Engineer: How does a nanobody grip a patch of greasy strands bordered by loops carrying prolines and charges? The target is a bacterial dihydrodipicolinate synthetase family protein.

Target sequence: MTITRGTRGVYAIAPTPFEPDGSIDVTSLDRLVDFYGEVGVDGLTVLGQLGEAPKLDQDEALDIARRVIARTDVPVVVGVSAPGFAAMRSLTAAVMDAGAAGVMIAPPRTLRTDDQVVGYYAGAAQAIGTDVPFVIQDYLY

Starting nanobody, numbered sequentially along its chain: QLQLVESGGGLVQAGGSMRLSCAASRNIFFYTMGWHRQAPGKQRELVAKILNERTDYADSVKGRFTISRDNTKNTVYLQMNSLKVEDTAVYYCAAELYGKKKDYWGQGTQVTVSS

Co-folded model of the target and the binder:
């Protein structure tokens, strides 16, 4: 379980639980959200685990975000990493409309230099909108 | 439950400066933080707000007041310069979470500007 260091306080990752048939286990998702509320976390992140987004279509991702946002009173930060900025923009707009506090973005693992990473995040910020709060997902190989 | 506690108010001469602080009990990075004020007999009005790095100010304070935040201390500041008698009010720290219709308010701190 990863807590982002881009914010002070305790943000817990709520990974998407799946049933054996690949459907979303909403009962387990709700229990996880409730558990973190009991623990007293400062906020939650959803859809931020590597590999999670390819398992979900856009409607499923939005349903998860809406469900978590509705169930908790702490900030919910939604992972919107996507292969292209158009998909990132579309998902960002939808989750922000659903009441997300902001979004989380991981850079492509193909970037090699600081200039490439800076350029990527400049483009991502333009794609999601300058008023949308976001954090950089820090993860290792 | 987010709690907000203001400090730094008091008496100051017109033309002077004062800095208000608002300590938050939780991480405030994703909240829109703001300062409001209420003069005797008047409605509470927005003074300044900040989300991310974007700030917005009431026309009456623009150029004189600066809102800032220190996320490592979960604290928001209001630097008030060139104070005028009409700036006399109780100043309230407020937090709102985008997409949730719930506001959090501090108890307020009195600022009195004497001529």
């Amino acid at each position: 379980m990863t807590i982002t260091r881009g914010t002070r306080g305790v943000y817990a990752i709520a990974p998407t639980p799946f049933e054996p048939d690949g459907s979303i286990d909403v009962t387990s998702l709700d229990r996880l959200v409730d558990f973190y509320g009991e623990v007293g976390v400062d906020g939650l992140t959803v859809l931020g685990q590597l590999g999670e987004a390819p398992k979900l279509d856009q409607d499923e991702a939005l349903d998860i975000a809406r469900r978590v946002i509705a169930r908790t009173d702490v900030p919910v930060v939604v992972g919107v990493s996507a292969p292209g900025f158009a998909a990132m923009r579309s998902l960002t707009a939808a989750v922000m409309d659903a009441g997300a506090a902001g979004v989380m973005i991981a850079p492509p693992r193909t970037l090699r230099t600081d200039d490439q990473v800076v350029g990527y995040y400049a483009g991502a910020a333009q794609a999601i909108g300058t008023d949308v709060p976001f954090v950089i997902q820090d993860y290792l190989y | 439950q987010l709690q907000l506690v203001e400090s730094g108010g008091g008496l100051v001469q017109a033309g002077g400066s004062m800095r208000l602080s608002c300590a938050a009990s939780r991480n405030i990075f994703f909240y829109t933080m703001g300062w409001h004020r209420q003069a005797p007999g008047k409605q509470r009005e927005l003074v300044a707000k900040i989300l991310n790095e974007r700030t917005d100010y009431a026309d009456s304070v623009k150029g004189r007041f600066t809102i800032s935040r220190d996320n490592t201390k979960n604290t928001v500041y209001l630097q008030m310069n060139s104070l005028k008698v009409e700036d006399t009010a109780v100043y309230y720290c407020a937090a709102e979470l985008y997409g949730k219709k719930k506001d959090y308010w501090g108890q307020g701190t009195q600022v009195t500007v004497s001529s």

Analyst: It has to cover nonpolar surface without stranding polar groups. All structures and binding effects here are computed, and only experiments could confirm them.

Engineer: Take F30G, Y31V and Y104S. In CDR1, binder F30 lies against target T7, Y11, V77, A101, G102, P133 and V135, and Y31 against target P75. In CDR3, Y104 grazes target D73.

Analyst: Computed binding goes down, so the start remains the incumbent, our best so far. No reliable pose emerges. Losing the F30 ring plausibly matters, but that change isn't isolated.

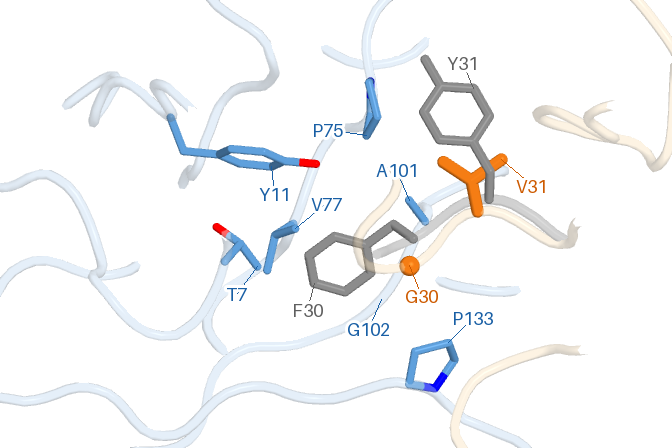
F30G and Y31V overlaid on the earlier pose near target Y11, P75 and P133, with old side chains gray, new ones orange and target residues blue. The close-ups each come from a single predicted structure, whose polar contacts are dashed; the text counts only contacts that most of the models share.

Engineer: What about F30W alone, in that same hydrophobic patch?

Analyst: Predicted affinity is about level, and F30 stays. Tryptophan trades target T7 for P75, so the larger ring seems tolerated without adding anything.

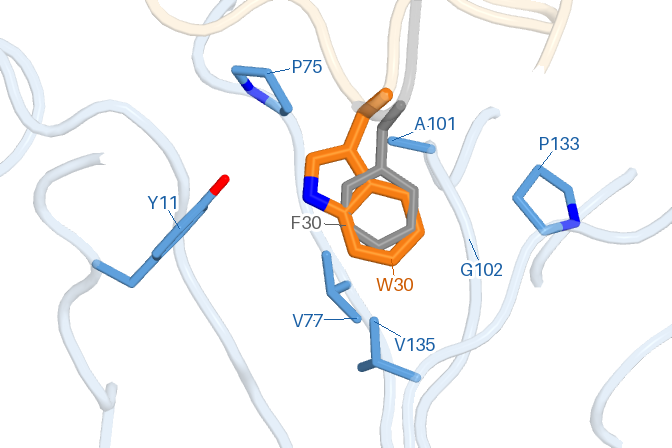
F30W among target Y11, P75, V77 and V135.

Engineer: And N27W? This CDR1 asparagine rests against target T7, Y11 and D42.

Analyst: The mutant scores above the incumbent and replaces it. W27 meets target T4, G6, R8 and Y11, probably covering more surface with its broad ring. Binder F29 also gains target P133, and binder N52 a hydrogen bond to the target's T130 backbone.

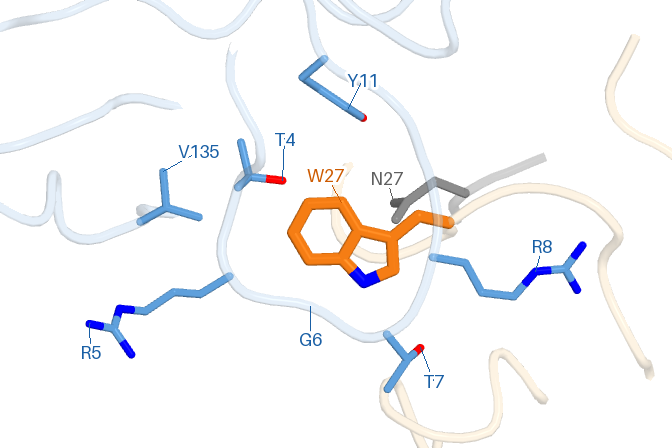
N27W beside target T4, G6, R8 and Y11.

Engineer: Next, N52A with Y98K. N52, in CDR2, hydrogen-bonds to the backbone of target T130 and V132 and touches P133. Y98, in CDR3, skims target M96 and G99.

Analyst: Computed binding goes up, and both are kept. A52 sits against target D131 and P133, while K98 makes only glancing contact. Binder E53 gains a backbone-to-backbone hydrogen bond with target T130, and binder R54 leans on target D131. Alanine may let CDR2 settle closer, though either change could be responsible.

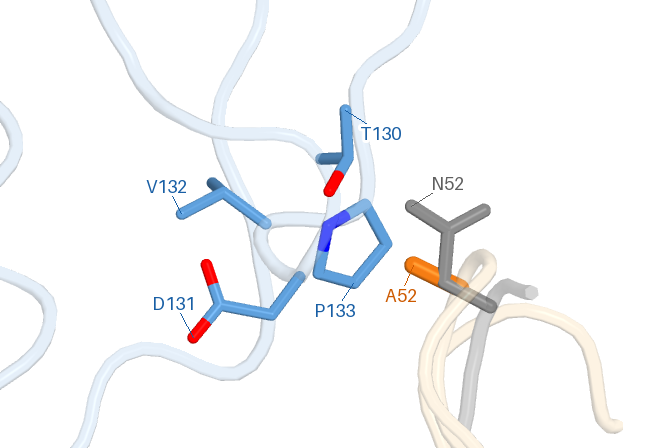
N52A along target T130 to P133.

Engineer: How about W27N with E53L? Here W27 contacts target T2, T7 and Y11, and E53 makes that backbone bond.

Analyst: Predicted affinity is lower, and the incumbent stands. N27 touches target T7 and R8, bonding to the R8 backbone, while L53 has no lasting contact. The missing ring or lost T130 bond could explain it.

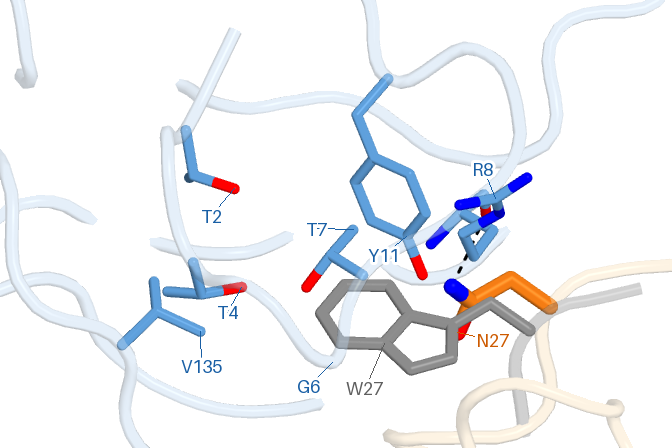
W27N near target T2, T7, R8 and Y11.

Engineer: Consider L51V, R54A and E96W. In CDR2, L51 touches target P133 and R54 touches target D131. E96, in CDR3, has no consistent partner on the target.

Analyst: Predicted affinity is higher, making this the incumbent. V51 and A54 keep the same partners, and W96 still finds none, so the contacts don't explain the gain.

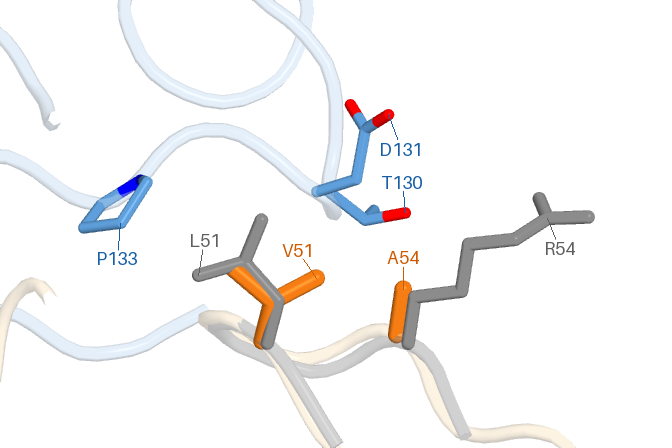
L51V and R54A beside target T130, D131 and P133.

Engineer: What of F29L with L97Y? F29, in CDR1, covers target P133, F134 and V135; L97, in CDR3, meets target P75.

Analyst: This scores below the incumbent and is dropped. L29 only brushes its partners. Y97 keeps P75, adds target A101 and hydrogen-bonds to the target's V74 backbone. Binder F30 gains target F134, while binder W27 loses target R8. Looser packing at position 29 may outweigh the additions.

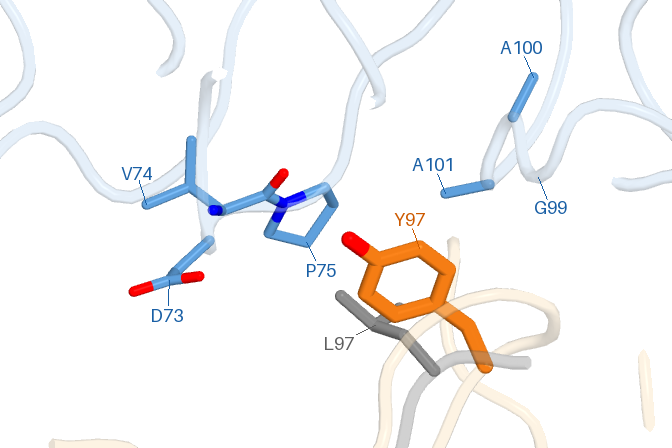
L97Y near target V74, P75 and A101.

Engineer: And F30Y? The phenylalanine now nestles among target Y11, V77, A101, G102, P133 and V135.

Analyst: Computed binding goes down, so F30 stays. Tyrosine keeps all those neighbors except V135. Its hydroxyl is probably costly to bury in such nonpolar surroundings.

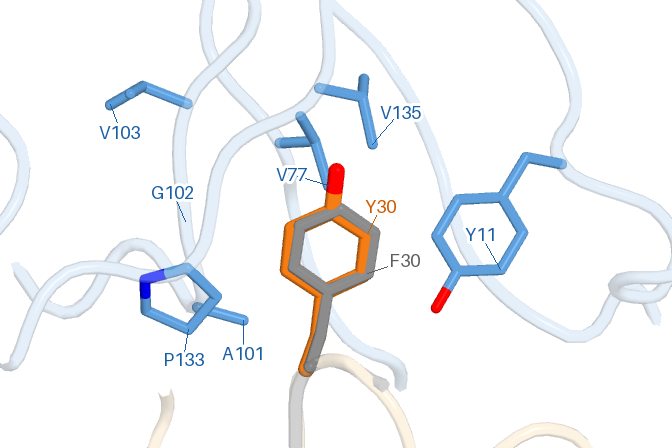
F30Y among target Y11, V77, P133 and V135.

Engineer: Now W27R, Y31V and A52V. W27 lies on target R8 and Y11, Y31 on target P75, and A52 on target D131, V132 and P133.

Analyst: Predicted affinity is far lower, and nothing is kept. The mutant can't be placed reliably. Arginine might repel target R8, or valine might crowd CDR2, but the causes can't be separated.

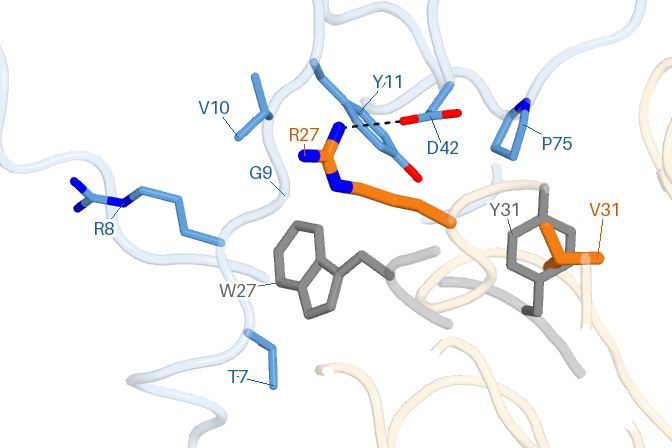
W27R and Y31V near target R8, Y11 and P75.

Engineer: Suppose A52V comes with R26F and F30T instead? R26, in CDR1, forms a salt bridge with target D42, while F30 and A52 sit as before.

Analyst: Computed binding goes down sharply, leaving the incumbent in place. There is no trustworthy pose to inspect. Removing both a charge pair and the central ring could be costly, and valine may contribute.

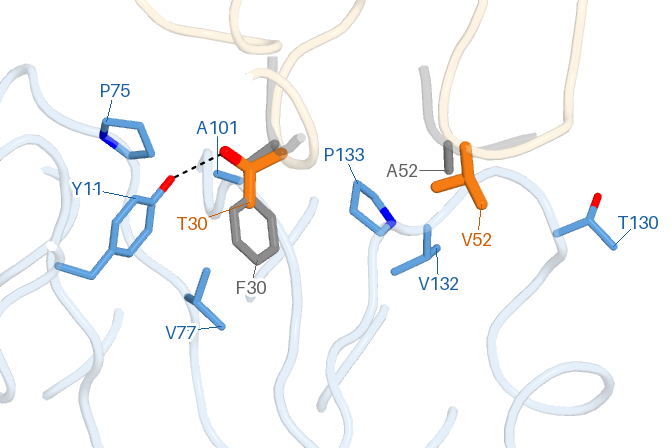
F30T and A52V near target Y11, V77, V132 and P133.

Engineer: What happens with W27N, V51L and E53G? W27 contacts target R8 and Y11, V51 contacts target P133, and E53 bonds to the target's T130 backbone.

Analyst: The mutant scores below the incumbent, which stays. N27 merely skims target R8 and G9, L51 keeps P133, G53 loses the bond, and binder A52 loses target V132. Besides the missing ring, glycine's flexibility may loosen CDR2.

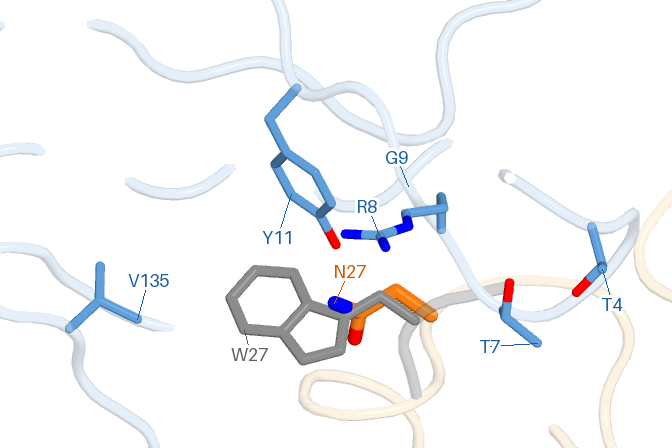
W27N beside target R8, G9 and Y11.

Engineer: And E53L alone, at the residue bonded to target T130?

Analyst: Computed binding is essentially unchanged, and E53 is retained. Leucine preserves the backbone bond and rests against T130, while binder framework residue N74 reaches target R8. Glutamate's charge seems dispensable, which points toward W27N in their earlier pairing.

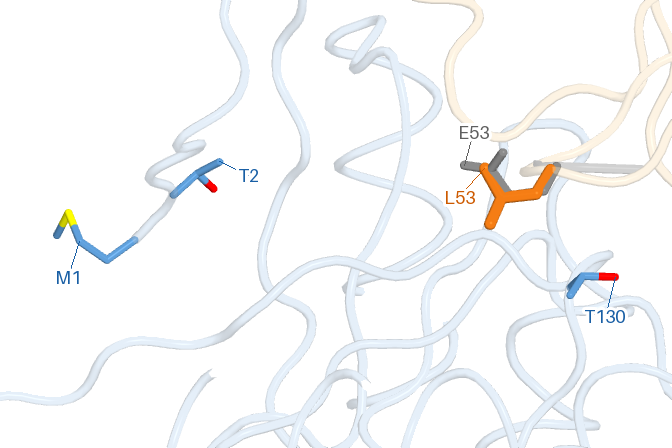
E53L near target M1, T2 and T130.

Engineer: How do W27N, V51L and A54R fare? W27 touches target R8 and Y11, V51 target P133, and A54 target D131.

Analyst: Predicted affinity is lower, so none is adopted. N27 contacts target T7 and R8 and bonds to the R8 backbone, L51 keeps P133, and R54 adds a salt bridge with D131. These polar gains, which compete with water, may not repay losing tryptophan.

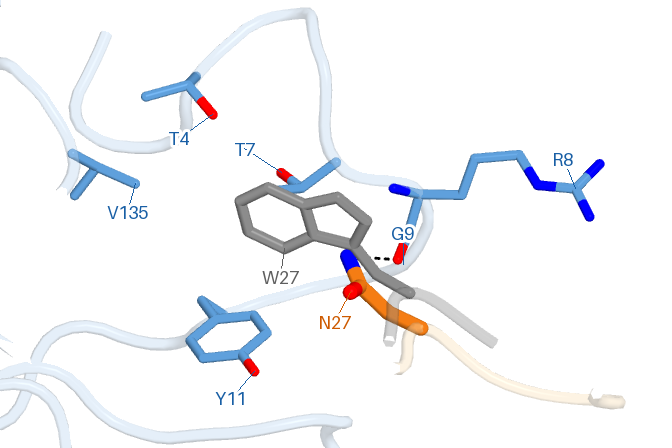
W27N beside target T7, R8 and Y11.

Engineer: What about V51W, where valine sits on target P133?

Analyst: It scores below the incumbent, and valine stays. W51 keeps P133 and reaches target M96, but binder A52, E53 and A54 lose their contacts with target V132, T130 and D131, respectively. The bulk probably levers CDR2 away.

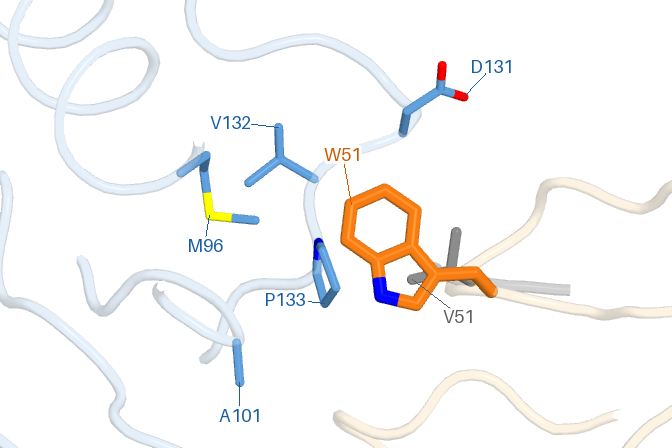
V51W near target M96, D131, V132 and P133.

Engineer: And F29A with A52F? F29 spans target P133 to V135, and A52 spans target D131 to P133.

Analyst: Predicted affinity is far lower, and both are discarded. With no dependable pose, I can only suspect a gap at position 29, a clash at 52, or both.

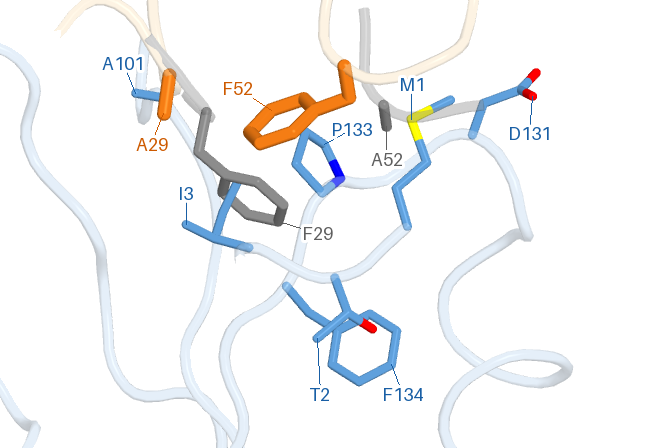
A52F and F29A near target D131, P133 and F134.

Engineer: Which design is best overall?

Analyst: The one carrying N27W, L51V, N52A, R54A, E96W and Y98K. Its predicted affinity is far higher than the start's, with moderate confidence in the modelled interface.

Final sequence: QLQLVESGGGLVQAGGSMRLSCAASRWIFFYTMGWHRQAPGKQRELVAKIVAEATDYADSVKGRFTISRDNTKNTVYLQMNSLKVEDTAVYYCAAWLKGKKKDYWGQGTQVTVSS

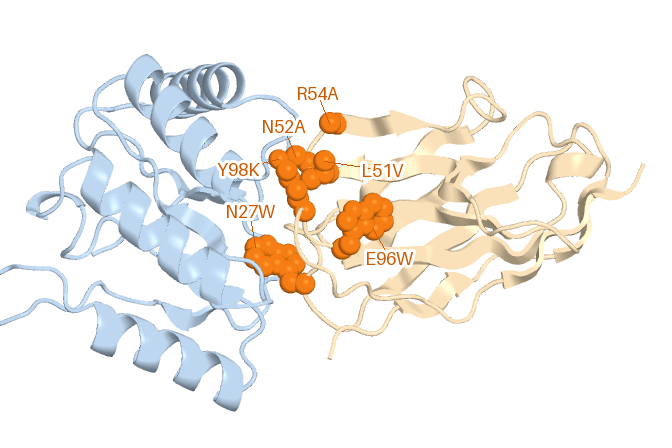
The final complex, with the target pale blue, the binder pale orange and side chains that differ from the start as orange spheres.

Engineer: So what does this target want from a binder?

Analyst: The predictions favor an aromatic CDR1: tryptophan at 27 against target R8 and Y11, phenylalanine or tryptophan at 30 on the hydrophobic strands, and probably phenylalanine at 29. In CDR2 they favor compact residues at 51, 52 and 54, though these arrived in combinations, and a backbone at 53 that reaches target T130. Around that core, binder R26 pairs with target D42, binder Y31 and L97 cover target P75, and binder K100 bonds to the backbone of target I69 and T72, none tested alone. The predictions argue against tyrosine at 30, tryptophan at 51 and, less certainly, bulk at 52 or shrinking the CDR1 rings.